A minibinder and its variants against a Brevibacillus AIG2-like protein

The starting design was a 66-residue minibinder that sat with its second and third helices, and the loop between them, against a gamma-glutamylcyclotransferase AIG2-like domain-containing protein from Brevibacillus. All structures and outcomes described here were computed, and none was measured at the bench.

Target sequence: MTRILPVFVYGSLLPGFGNHNRYVKPYPHTLQPAIVRGHLYHFSAGYPGLLRGESGTVKGALLTFSKDVYEEALAGLDELEDYFGPGDPRNEYERVEESVMKMPGGEEIRAFLYRYVKEDWARREGIYIPSGDWAGFIKDRQRDSRQGE

Starting binder sequence: REEREAIGELLESIENDQELLERLQEIFEHPEEYGYDADDAEDYEELFELAQRALAMVQARRAAQQ

Much of the interface gathered around target prolines. Binder Leu21, Leu24, Ala54 and Leu55 surrounded target Pro104, in a loop, while binder Phe28 and Ala51 touched both that proline and target Pro33, on a strand. Binder Phe48 lay against target Pro33, Lys59 and Met103, and binder Tyr44 against target Pro15, Leu31 and Ala61. Among the polar contacts, binder Gln25 hydrogen-bonded to target Gln32, binder Asp39 to target His20 and His29, and binder Glu45 formed a salt bridge with target Lys139. Each candidate was made from, and compared with, the best design so far, which I call the template.

The first candidate carried F28L and F48R, and its predicted hold on the target was weaker than the template's. Both binder phenylalanines had rested on target Pro33, and the variant could not be placed reliably. Aromatic rings stack well on proline, so losing that packing may have hurt, as may bringing an arginine near target Lys59.

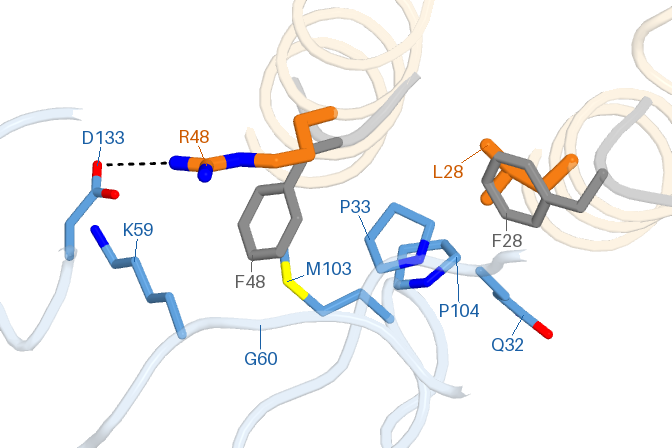
F48R and F28L near target Pro33, Lys59 and Pro104, with old side chains in gray, new ones in orange and target residues in blue. Throughout, dashed lines are the polar contacts of just the one model drawn; a bond that most other predictions lack is treated as absent in the text.

The binder bearing A41L and E45D was predicted to stick less well than the template. Binder Leu41 settled against target Pro15, which alanine had only grazed, but the shorter Asp45 lost the salt bridge to target Lys139. Keeping the charge without the reach probably cost more than the new packing returned.

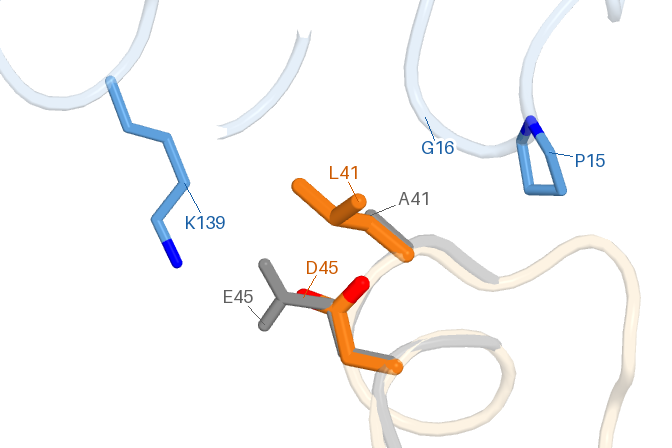
A41L and E45D beside target Pro15, Gly16 and Lys139.

With D39F and A54W, the computed affinity came out far behind the template's. No dependable pose emerged. Phenylalanine cannot reproduce the hydrogen bonds from binder Asp39 to the target histidines, and tryptophan may have crowded target Pro104, so either mutation could have been responsible.

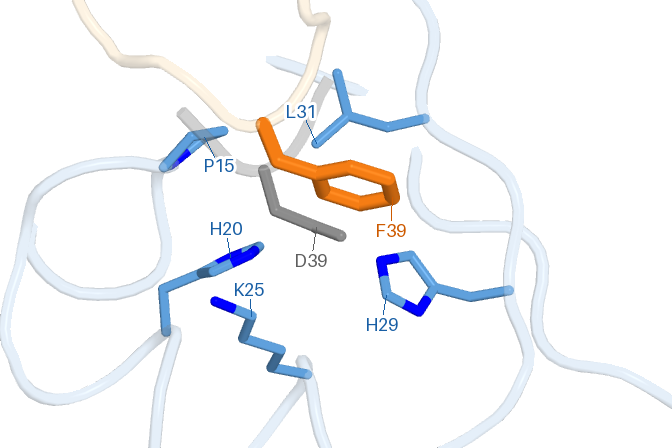
D39F near target His20, Lys25 and His29.

Together, L47W and A51K made the modelled binder far less sticky toward the target, and left its placement uncertain. Binder Leu47 had only brushed target Pro33, whereas Ala51 had been tucked among target Pro33, Met103 and Pro104. I suspected that a long, charged lysine fitted poorly in that nonpolar spot, though tryptophan also added bulk.

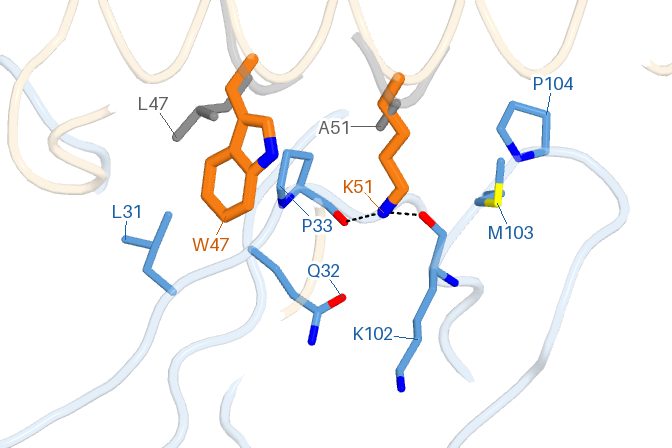
A51K and L47W near target Pro33, Met103 and Pro104.

For A51I and L55V, the predicted binding verdict was strongly unfavorable. There was no trustworthy pose to inspect. Both mutations were nonpolar, which pointed toward shape: branched isoleucine may have overfilled the space of binder Ala51, while valine may have fallen short of target Pro104, which Leu55 had reached.

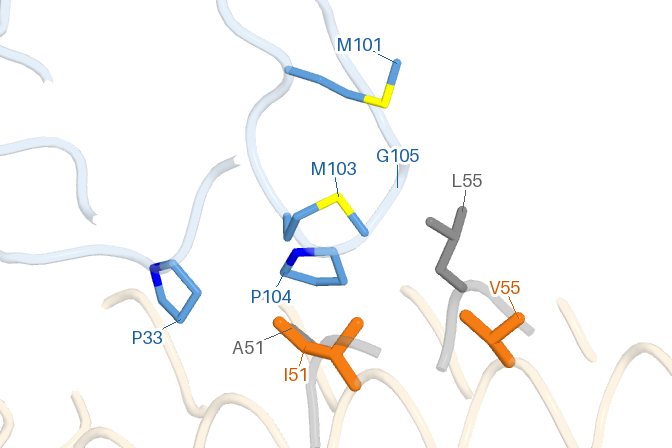
A51I and L55V beside target Pro33, Met103 and Pro104.

In the A41F and A51M candidate, the computed association was far weaker than in the template, again without a settled pose. Binder Ala41 had lain at the fringe, near target Pro15 and Gly16. A ring there might have interfered, but the recurring feature was a larger residue at binder position 51, this time a flexible one.

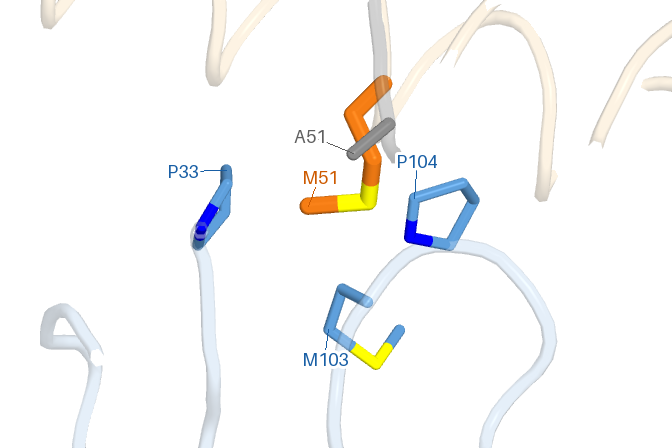
A51M among target Pro33, Met103 and Pro104.

The candidate carrying E19A and D39E was expected to hold the target less well than the template did. Binder position 19 made no consistent contact in either form. Binder Glu39 kept the hydrogen bonds to target His20 and His29, but leaned on His20 in place of target Lys25. Those similar contacts did not clearly explain the loss.

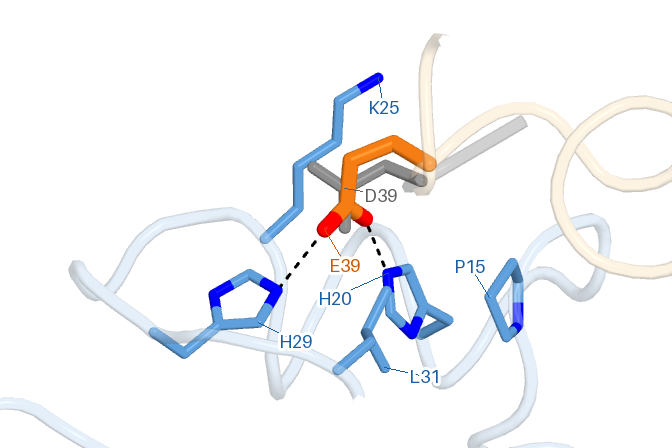
D39E with target His20, Lys25 and His29.

The predicted affinity of the D40N and Y44E candidate fell far behind the template's, and its position on the target was unresolved. Binder Asp40 had scarcely met target Pro15, but Tyr44 had covered target Pro15, Leu31 and Ala61 and hydrogen-bonded to the Gly60 backbone. Putting a carboxylate on that nonpolar patch seemed the likelier problem.

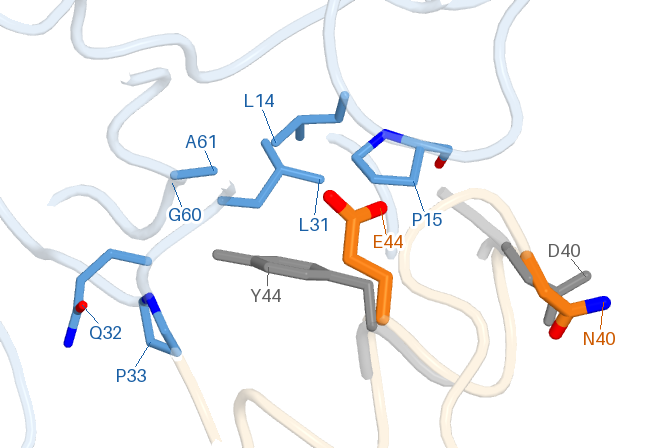
Y44E and D40N, laid onto the earlier design's pose, near target Pro15, Leu31 and Ala61.

A38S with Y44W rendered the binder stickier in the prediction. Binder Trp44 gave up the hydrogen bond to target Gly60, but kept tyrosine's packing partners and extended to target Gln32 and Pro33. Binder Ser38, like alanine, only skimmed target Pro15 and Leu31. The broader ring was a plausible source of the gain, although it was not tested alone. Both mutations entered the template.

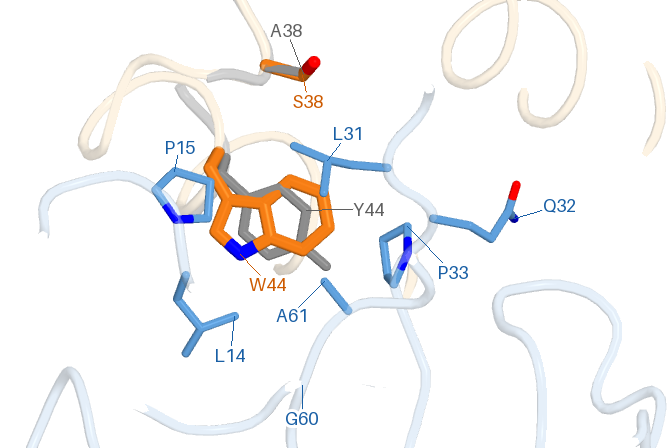
Y44W and A38S near target Pro15, Leu31, Gln32 and Pro33.

On L24V and Q52E, the computed verdict for binding was favorable. Binder Val24 still met target Pro104, while position 52 exchanged packing on target Met103 for a salt bridge with target Lys59. Elsewhere, binder Phe28 lost touch with target Gln32, and binder Phe48 with target Met103. The charge pair may have outweighed those losses, and both mutations were carried forward.

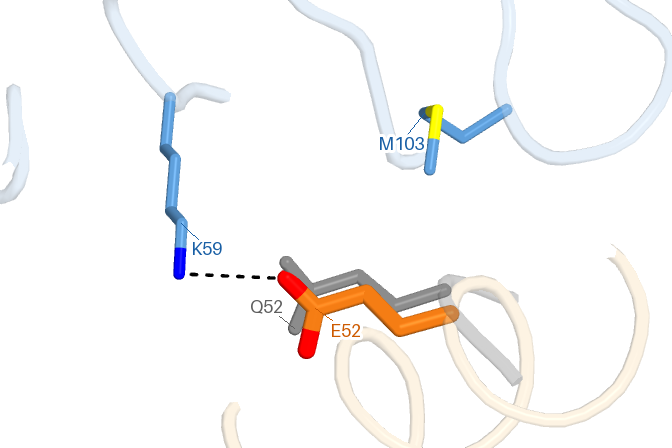
Q52E beside target Lys59 and Met103.

With A41S and A51K, the modelled grip on the target was far weaker than the template's, and no reliable arrangement was found. Serine was a modest change at a peripheral binder position. Suspicion again fell on lysine, replacing the methyl group that had nestled against target Pro33, Met103 and Pro104.

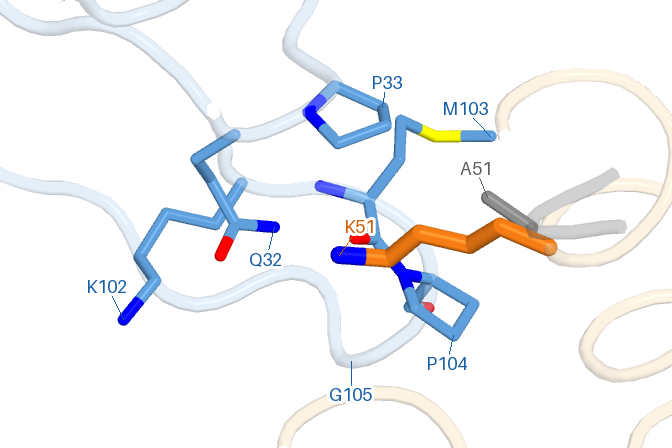
A51K, laid onto the earlier design's pose, near target Pro33, Met103 and Pro104.

The binder bearing F28H and F48M was predicted to stick about as well as the template. Both new side chains still lay on target Pro33, although binder Met48 did not retain contact with target Lys59. Binder Ala51 also slipped off target Pro104, and binder Leu55 off target Met103. Covering Pro33 apparently did not require phenylalanine itself. The template stayed unchanged.

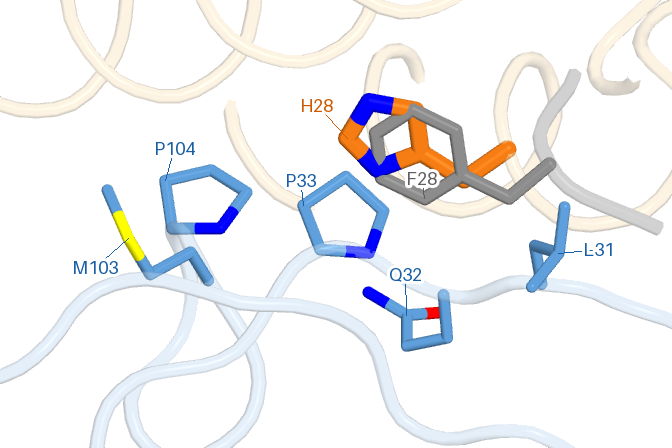
F28H near target Gln32, Pro33 and Pro104.

For F48W and A54V, the predicted affinity came out ahead of the template's. Binder Trp48 kept target Pro33 and Lys59, added Ala34, Ile35 and Met103, and hydrogen-bonded to the target's Gly60 backbone. Binder Val54 stayed against target Pro104. Indole offers a wider face than phenylalanine and an NH donor, which probably helped, though valine may have contributed too. This candidate became the template.

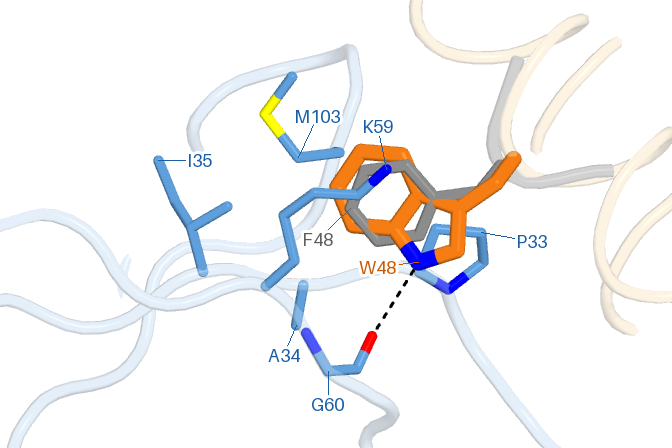
F48W with target Pro33, Ala34, Ile35, Lys59 and Gly60.

E45Y and A51L left the modelled binder much less sticky. Binder Tyr45 traded the salt bridge with target Lys139 for a hydrogen bond to the target's Pro15 backbone and contact with its Ala135. Binder Leu51 lost target Met103. Helix 2 contacts also changed, with binder Gln25 losing its hydrogen bond to target Gln32 and binder Glu29 pairing with target Lys102. I read this as a less comfortable seating that the new contacts could not offset.

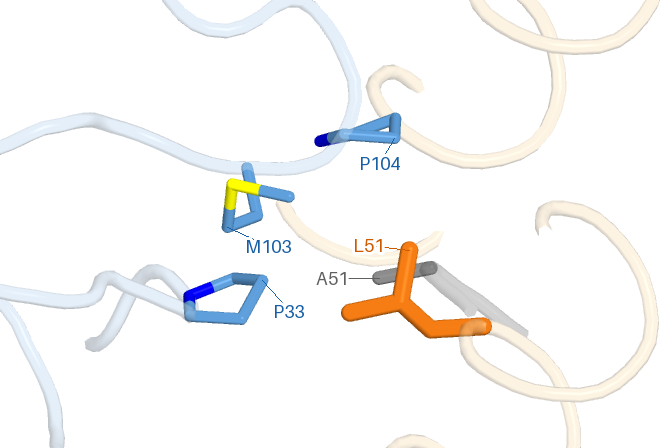
A51L beside target Pro33, Met103 and Pro104.

For D39M with A51I, the predicted effect on binding was very unfavorable. Binder Met39 touched target Pro15 but surrendered the hydrogen bonds to the target histidines. Binder Ile51 kept alanine's partners, yet Trp48 lost target Ile35 and its hydrogen bond to target Gly60. Extra bulk at position 51 may have disturbed the tryptophan one helical turn away.

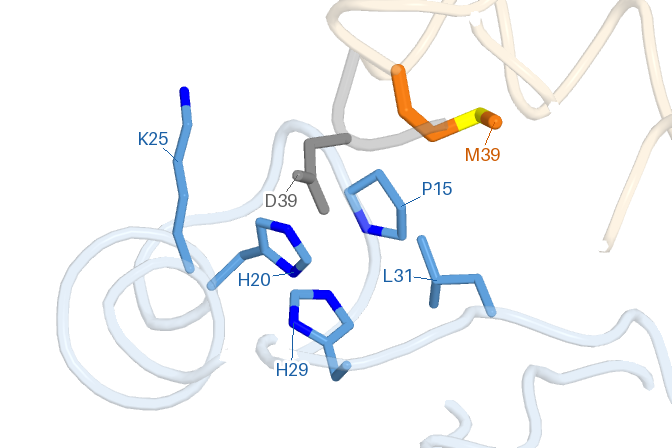
D39M near target Pro15, His20 and His29.

In the W48Y and A51F candidate, computed binding was far weaker than in the template. Binder Tyr48 retained target Pro33 and Lys59, lost Ile35 and Met103, and hydrogen-bonded to the target backbone at Ala34 instead of Gly60. Binder Phe51 reached target Ala34, while binder Gln25 lost its hydrogen bond to target Gln32. Shifting bulk from position 48 to 51 seemed to spoil the wider fit.

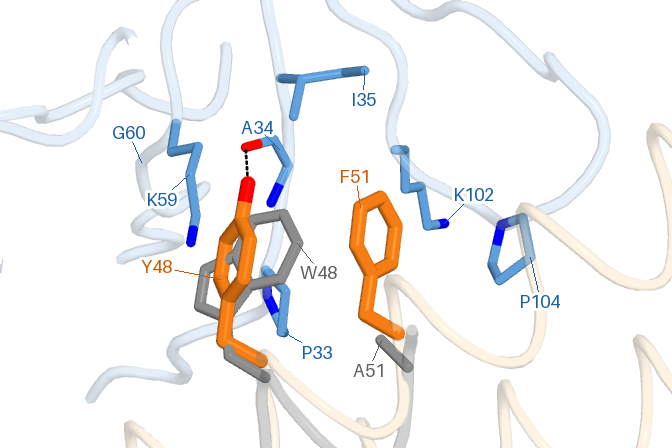
W48Y and A51F near target Pro33, Ala34, Lys59 and Pro104.

The binder with Q25E and W44L was expected to adhere far less well than the template. Binder Leu44 kept only target Pro15 from the patch tryptophan had covered. Binder Glu25 exchanged the hydrogen bond to target Gln32 for a salt bridge with target Lys102, but sat near the like charge of target Glu107. Binder Glu45 also switched from target Lys139 to Lys59. Lost packing and repulsion could both have mattered.

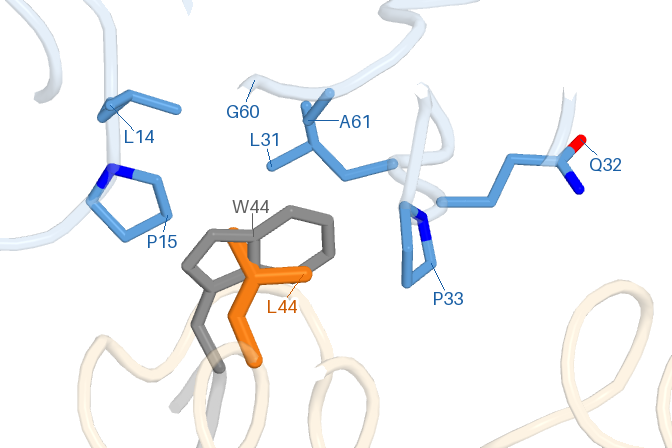
W44L near target Pro15, Leu31, Pro33 and Ala61.

With V24S and L47R, the modelled affinity trailed the template's. Binder Ser24 hardly reached target Pro104, and binder Arg47 made only glancing contact with target Leu31 and Pro33. Binder Ala51 also lost Pro104. Thinner nonpolar cover around that proline was a reasonable explanation, despite a salt bridge gained between binder Glu29 and target Lys102.

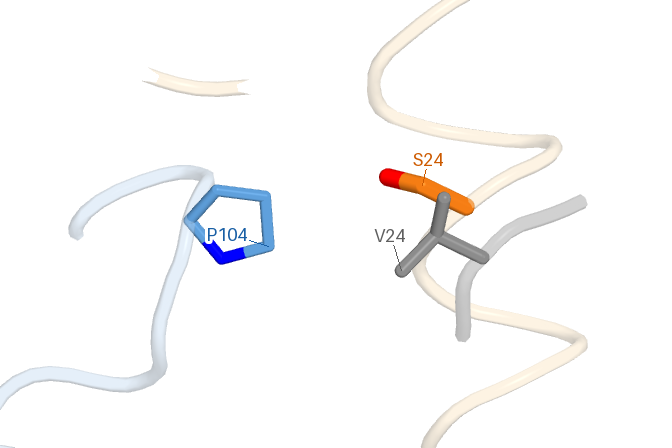
V24S beside target Pro104.

The best design overall was the one produced by F48W and A54V, which also carried A38S, Y44W, L24V and Q52E. Its predicted binding was far better than the starting design's, and its interface was modelled with confidence.

Final binder sequence: REEREAIGELLESIENDQELLERVQEIFEHPEEYGYDSDDAEDWEELWELAERVLAMVQARRAAQQ

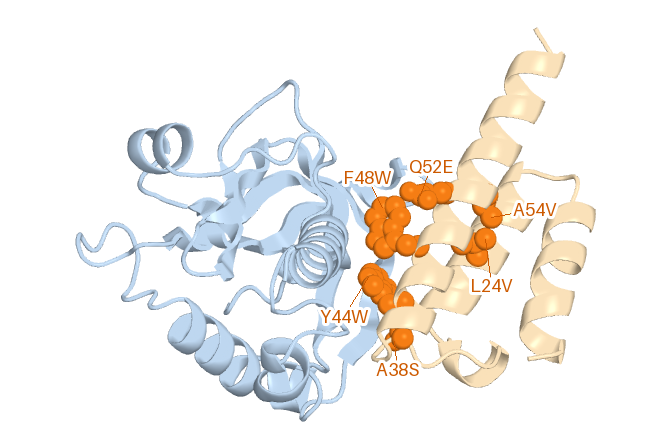
The final complex, with the target in pale blue, the binder in pale orange and side chains that differ from the start as orange spheres.

The predictions favored broad aromatic side chains at binder positions 44 and 48, with one tryptophan spanning target Pro15, Leu31 and Pro33, and the other reaching from Pro33 to Ile35, Lys59 and the Gly60 backbone. They favored nonpolar cover for target Pro104 from binder Leu21, Val24 and Val54, and a ring at binder position 28 against target Pro33. The preferred polar contacts joined binder Asp39 to target His20 and His29, binder Gln25 to target Gln32, and binder Glu45 to target Lys139. Binder Glu52 arrived in a favorable pair, but its salt bridge to target Lys59 was not evident in the final interface.

Because mutations came in pairs, these individual preferences remain inferences. The most consistent was to keep alanine at binder position 51, since every candidate that enlarged it was predicted to bind far worse. The predictions also argued against replacing binder Asp39, shortening Glu45, putting a smaller or charged side chain at position 44, or thinning the packing around target Pro104.